# A nanobody against a Cytophagales lipocalin-like protein

The starting design is a nanobody that sits side-on against a lipocalin-like domain-containing protein from Cytophagales, using its framework as well as its CDR loops. All structures here are computed, and each outcome reflects a predicted interface score, not a measured affinity.

Target: MKHVVLLLSLLLVLACSKSDDTVSPNNLIGTWRLITYCKPASSSTCMTVDVPSNKGVFITFNYAGEFNEFYENTKPVEYSFLGCFGGNYKTEGNNIRIMAACMSSMNGKLIPLLSLTGNRLVLNPYSTGEYVFIRR

Starting design: EVQLVESGGGLVQPGGSLRLSCAASGFTLGSHFNSWVRQAPGKGLEWIGRIDSSGSTKYNPSLKSLVTISRDNSKNTLYLQMNSLRAEDTATYYCATEIDLGSGGGPDYWGQGTTVTVSS

Predicted starting complex, target first:
């Protein structure tokens, strides 16, 4: 029998210590007010909801990689983004992964980032329609 | 119809204890993830903890020594025991349930809340 010497070099790919995506964390940083959204109604449909100007649904992203959601003159049963108290986030390509402790998934929720400008943020958390924010 | 109703809130002295209840109807609590969440006046939503379908609990580390979540499946009721209450524990307390587990995105249903005031 021929001696087959196969040197399998286990190449441990040095993990990139930083996964910078096209979405800059600095552009995302701050507090955003939800103004209108398409609330899921069925698996592929939604219903447009406008948040009244006297009601506040806010999300925050900070430099420490923390996400928060908070409310002024309203509560999650009336108007909400995720309805989850904070956790962590990271940018992943043209998406934001939000990992909140109230979620059943350990990997959190991967949310498409449809638009990010200095004053406007558009997310699609349920793949059914847009959640539109303005910078506070 | 799915309903979650919190009760047991009220005025309590600092250092006191309080147990909140969340009665569910229209679904079985024990088949889902159930959470307690609170919001103090002028502050963001703060997650307290959860209990899963197996009865396993997970808590906000900053609150872990002060709170206990339990569920009585025969009464379809979720409980939050709070001890050593402080003025900063003044908040509206909500129960919430993730019914659509395929979403992974957090609670789908919320109660209307019950208010706890801690005042000397």
């Amino acid at each position: 029998m021929k001696h087959v010497v196969l040197l399998l070099s286990l190449l441990l790919v040095l993990a990139c210590s930083k996964s910078d995506d096209t979405v800059s964390p600095n552009n995302l940083i701050g507090t955003w007010r939800l103004i209108t959204y398409c609330k899921p109604a069925s698996s592929s449909t939604c219903m447009t909801v406008d948040v009244p100007s006297n009601k506040g649904v806010f999300i925050t992203f900070n430099y420490a990689g923390e996400f928060n959601e908070f409310y002024e003159n309203t509560k999650p049963v009336e108007y909400s983004f995720l309805g989850c108290f904070g956790g962590n986030y990271k940018t992943e390509g043209n998406n934001i992964r939000i990992m909140a402790a109230c979620m059943s998934s350990m990997n959190g929720k991967l949310i498409p980032l449809l638009s990010l400008t200095g004053n406007r943020l558009v997310l699609n958390p349920y793949s059914t329609g847009e959640y539109v924010f303005i910078r506070r | 119809e799915v309903q979650l109703v919190e009760s047991g809130g009220g005025l309590v002295q600092p250092g006191g204890s309080l147990r909140l209840s969340c009665a569910a109807s229209g679904f079985t609590l024990g088949s889902h993830f159930n959470s307690w969440v609170r919001q103090a006046p002028g502050k963001g939503l703060e997650w307290i903890g959860r209990i899963d379908s197996s009865g396993s609990t997970k808590y906000n580390p900053s609150l872990k020594s002060l709170v206990t979540i339990s569920r009585d499946n025969s009464k379809n009721t979720l409980y939050l025991q709070m001890n050593s209450l402080r003025a900063e524990d003044t908040a509206t307390y909500y129960c919430a349930t993730e019914i659509d587990l395929g979403s992974g995105g957090g609670p789908d249903y919320w109660g209307q809340g019950t208010t706890v005031t801690v005042s000397s």

Numbering is sequential along each chain, with no antibody scheme. The binder's framework residues L45, W47 and W110 cover a largely hydrophobic patch that includes target Y71, P76, V77 and F85. Its F33, R50, E98 and P107 gather around the target loop C102–S104. Each design is built on, and compared with, the best so far, called the template.

## The CDRs around target C102–S104

Design 1, R50->L/G104->Y, leaves predicted affinity about the same. In CDR2, leucine trades arginine's hydrogen bond to the target M103 backbone for packing on target C102. In CDR3, tyrosine reaches target K109, P125 and Y126, while binder E98 loses its bond to the target S104 backbone. The gains and losses may cancel.

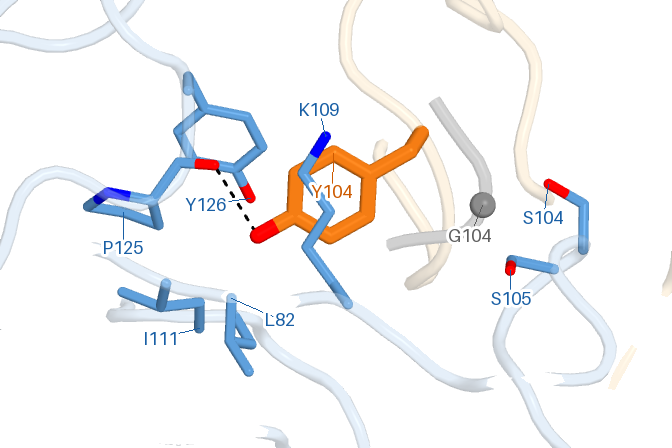
G104->Y near target K109, P125 and Y126, with the old side chain gray, the new one orange and target residues blue. Each close-up shows one of several predicted models, with close polar atoms joined by dashes; the description keeps to bonds found in a majority of the models.

Design 2, F33->Y/S54->G, also scores level with the template. Either ring at CDR1 position 33 rests on target S104, and CDR2 position 54 makes no lasting contact before or after.

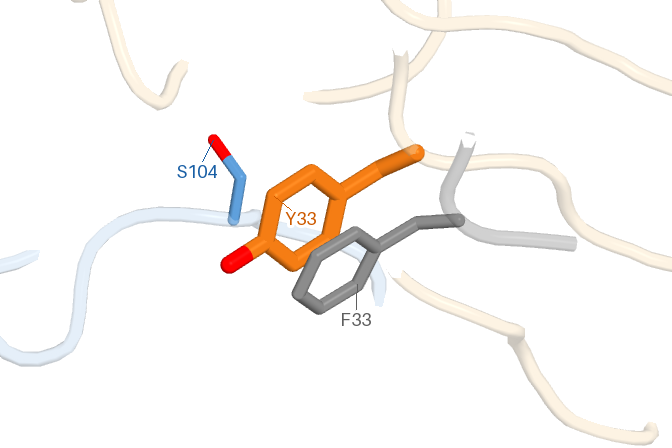
F33->Y beside target S104.

With S35->M/G104->L/G106->E, design 3 shows no clear change in predicted affinity. The three small residues it replaces only graze the target. The variant cannot be placed reliably, so contacts offer no explanation.

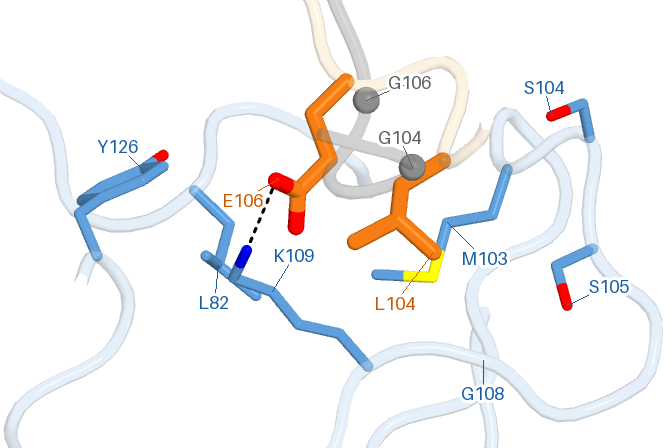
G104->L/G106->E near target M103, K109 and Y126.

Design 4, S35->V/G104->N/P107->H, is predicted to bind worse. It removes a CDR3 proline that lies against target C102, but the new pose is uncertain and the cause stays open.

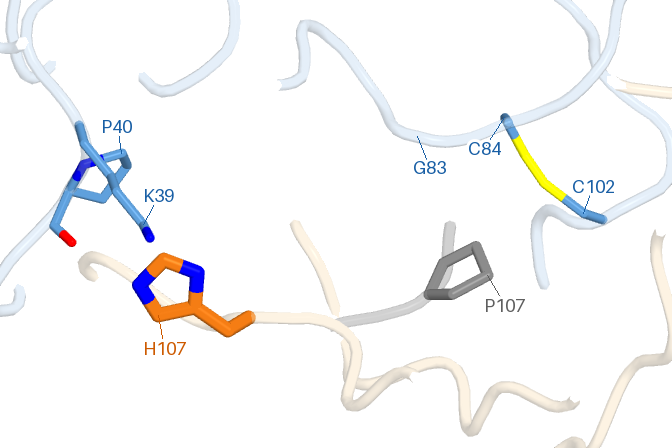
P107->H laid onto the template's pose, near target P40, C84 and C102.

## CDR3 and the neighbouring target loops

In design 5, P107->M/D108->F, predicted affinity increases greatly, and the pose shifts. Where aspartate had no stable contact, phenylalanine packs against target C84, C102 and M103, sulfur-containing residues that generally suit an aromatic ring. Position 107 moves from target C102 to K39, P40 and Y126. The backbones of binder G104 and G106 now hydrogen-bond to target K109, and binder W110 to the target G83 backbone. This design alone cannot divide the credit, and both edits enter the template.

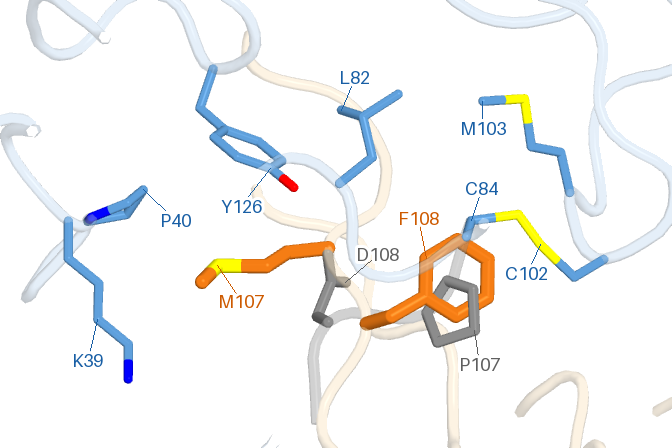
P107->M/D108->F with the old binder laid onto the new pose, near target P40, C84, C102, M103 and Y126.

Design 6, R50->F/E98->N, brings a large predicted loss. Phenylalanine cannot replace arginine's hydrogen bonds to the backbone of target A101 and M103. The shorter asparagine loses glutamate's bonds to the backbone and side chain of target S104. Either loss could loosen the hold on this loop.

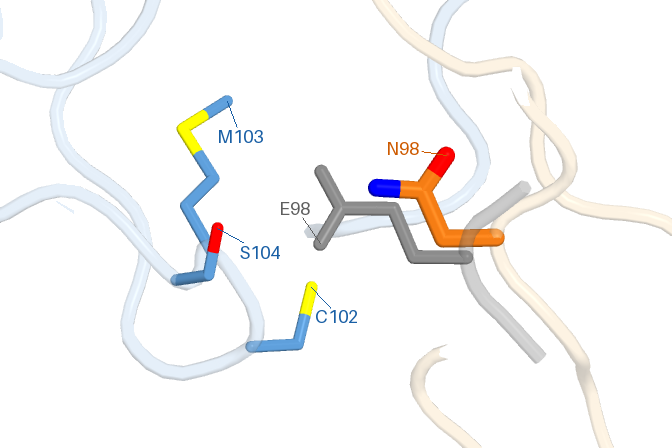
E98->N beside target C102, M103 and S104.

For design 7, G104->E/F108->R, predicted affinity is lower. Arginine bonds to the backbone of target G83 and C102 but gives up the ring's packing on C84 and M103. Glutamate forms no salt bridge with target K109, and the backbone bond that glycine made there disappears.

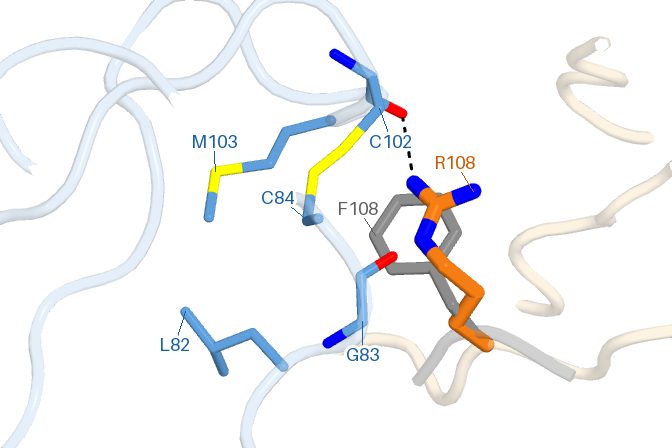
F108->R among target G83, C84, C102 and M103.

Design 8, D100->I/G102->P/G106->P, is predicted to bind better. Binder P106 keeps the backbone bond to target K109 and adds packing against it, while binder F33 and E98 gain contact with target M103. The new I100 only brushes the target and P102 has no steady partner. The prolines may stiffen CDR3 in a useful shape, though no edit is tested alone. All three join the template.

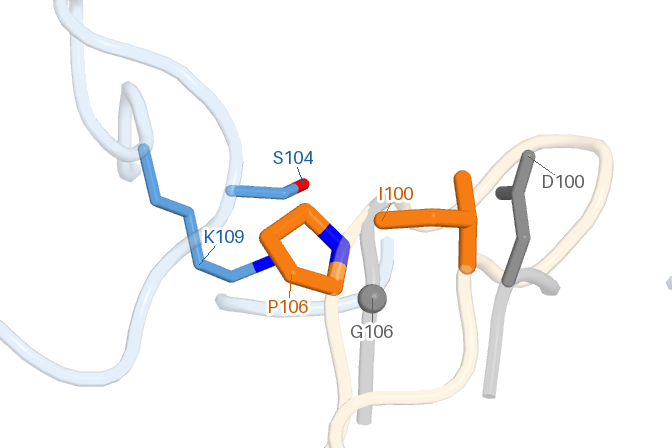
G106->P and D100->I with target S104 and K109.

## The surface around target G83, C102 and M103

Design 9, I100->F/F108->Y, is far inferior by the score. Position 100 still only skims the target. Tyrosine bonds to the target C102 backbone but loses packing on G83 and M103, which suggests that this site accommodates an added hydroxyl poorly.

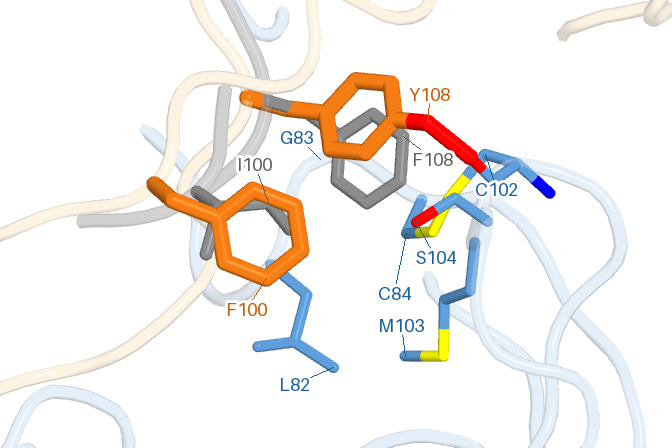
F108->Y and I100->F near target G83, C102, M103 and S104.

Predicted affinity decreases sharply in design 10, F33->H/E98->M/S103->L. Methionine is about as long as glutamate but makes none of its hydrogen bonds to target S104. Leucine drops serine's bond to the target S43 backbone, and histidine keeps contact with target S104 but not M103. The missing polar bonds are a plausible cause.

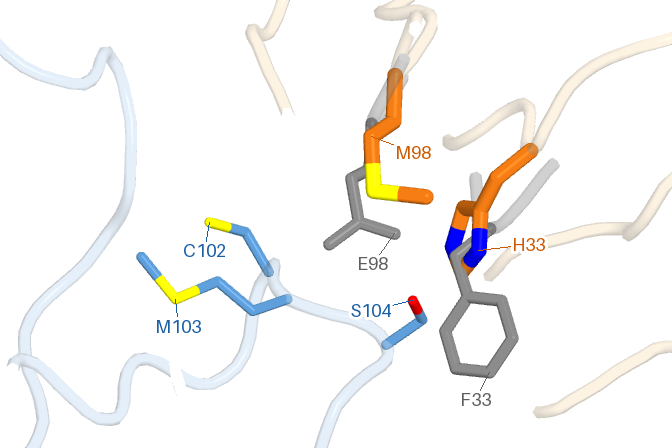
E98->M and F33->H beside target C102, M103 and S104.

Design 11, F33->R/F108->L, gives a predicted loss. Leucine still touches target G83 and C102 but falls short of M103, so hydrophobicity alone may not suffice. Binder R33 gains a bond to the target M103 backbone, while binder R50 loses its bond to target A101.

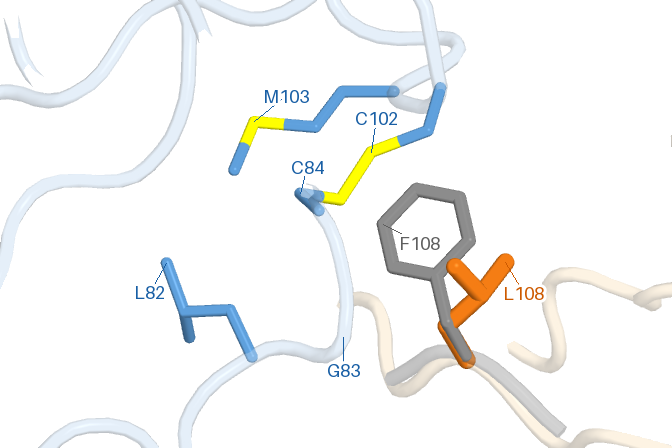
F108->L among target G83, C102 and M103.

Design 12, E98->M/P106->V/F108->I, is predicted to bind much worse. It replaces side chains that engage target S104, K109 and C102, respectively. With no dependable pose, what the replacements do is unknown.

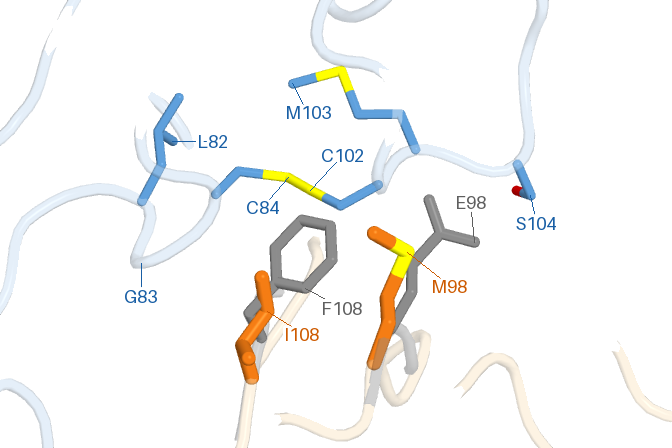
F108->I and E98->M near target G83, C102 and S104.

In design 13, R50->Y/G105->N/F108->Y, predicted affinity is much lower. Asparagine adds packing and a hydrogen bond at target Y126. However, binder Y50 loses the bond to target A101, and binder Y108 again packs only on target C102, echoing design 9.

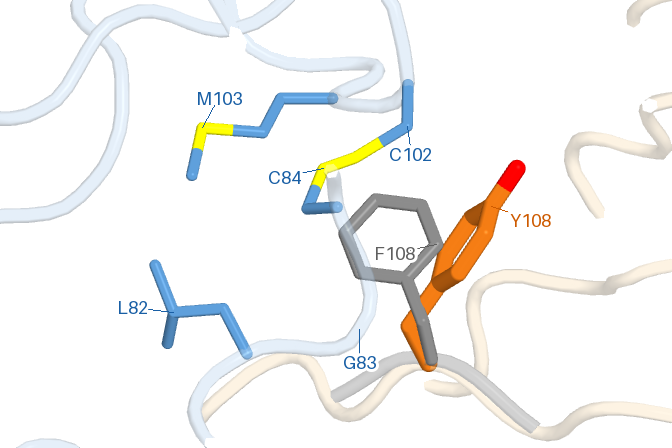
F108->Y among target G83, C84, C102 and M103.

Design 14, G105->D/P106->G/F108->D, produces a large predicted loss. Binder D105 forms a salt bridge with target K109, but glycine gives up proline's packing there, and binder D108 scarcely meets the surface the ring covered. The new charge pair apparently cannot make up for the lost packing.

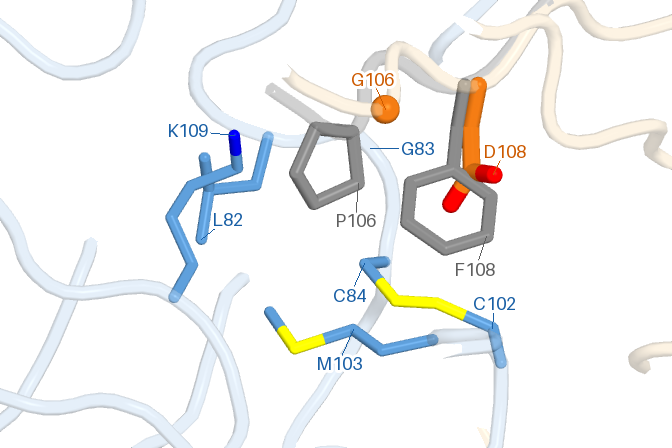
F108->D and P106->G near target G83, C102, M103 and K109.

## CDR1 and the two ends of CDR3

Design 15, F33->I/M107->I, is predicted to bind about as well as the template, which stays. Binder I33 keeps target S104 and loses M103, while binder I107 keeps target Y126 and loses P40. Both positions seem tolerant.

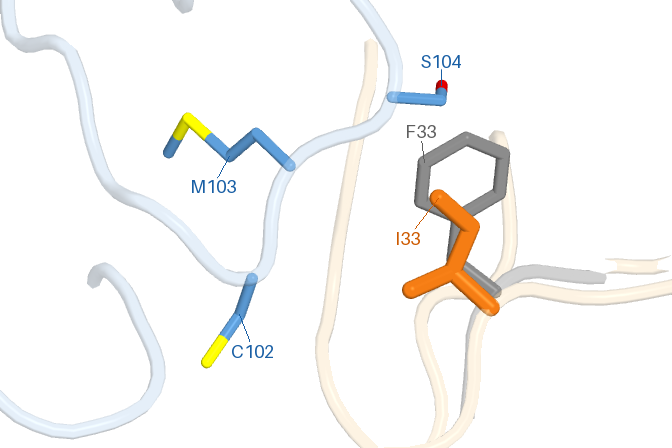
F33->I beside target C102, M103 and S104.

With E98->L/P106->M, design 16 is far inferior by the score. Leucine's side chain cannot hydrogen-bond to target S104, which fits the other losses involving binder position 98. The pose is unreliable, though, and removing the proline may contribute.

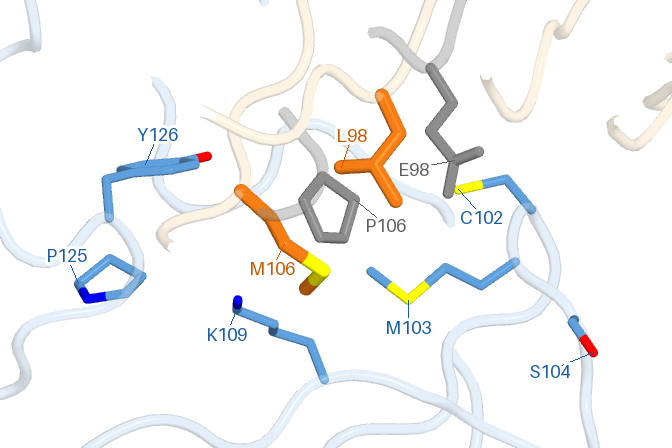
P106->M and E98->L near target S104, K109 and Y126.

Predicted affinity holds roughly steady in design 17, F33->T/I99->V/M107->P, and the template is kept. Threonine makes only glancing contact, valine has no regular partner, and proline retains target Y126. CDR3 loses its backbone bonds to target K109, while binder L45 gains backbone bonds to target N68 and E69, perhaps in compensation.

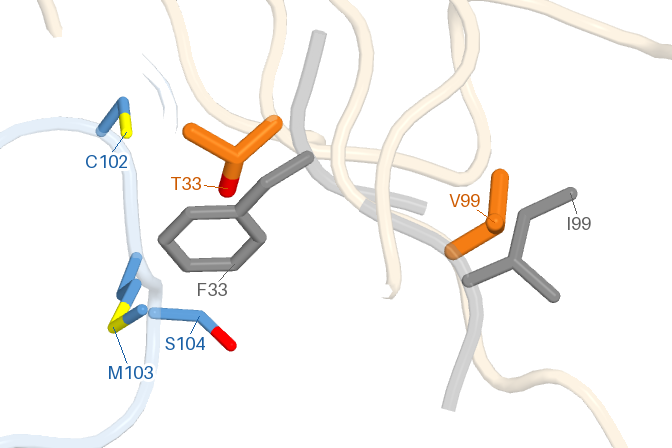
F33->T and I99->V near target C102, M103 and S104.

Design 18, F33->T/F108->S, is predicted to bind much worse. The small serine loses the ring's packing on target G83, C102 and M103. Because F33->T is tolerated in design 17, removing F108 is the likelier cause.

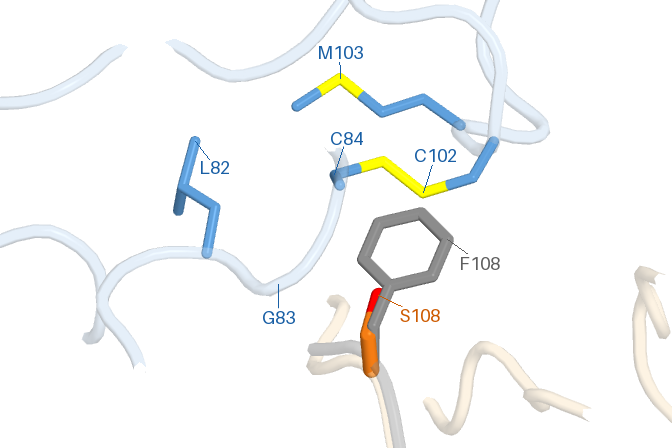
F108->S among target G83, C84, C102 and M103.

## The whole interface

The best overall is design 8, which carries D100->I/G102->P/G106->P/P107->M/D108->F, all in CDR3. Its predicted affinity is far higher than the starting design's, and its interface is modelled with confidence.

Final design: EVQLVESGGGLVQPGGSLRLSCAASGFTLGSHFNSWVRQAPGKGLEWIGRIDSSGSTKYNPSLKSLVTISRDNSKNTLYLQMNSLRAEDTATYYCATEIILPSGGPMFYWGQGTTVTVSS

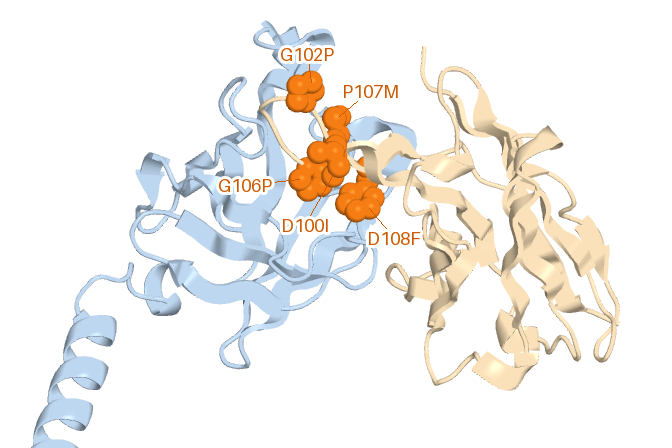
The final complex, with the target pale blue, the binder pale orange and side chains that differ from the start as orange spheres.

The predictions favor phenylalanine at binder position 108, against target G83, C102 and M103, and glutamate at 98, hydrogen-bonded to target S104. Every design that replaces either scores lower, although always with other edits present. Binder P106 against target K109 and binder R50 at the target A101 backbone also look worth keeping, on weaker evidence, since leucine at 50 is tolerated in the starting pose. The hydrophobic framework residues L45, W47 and W110 cover the patch around target P76 and F85, but no edit tests them.

Binder positions 33 and 107 accept several uncharged side chains. The changes to avoid, by these predictions, are charged, hydroxyl-bearing or aliphatic residues at 108, shorter or nonpolar ones at 98, and possibly aromatic ones at 50.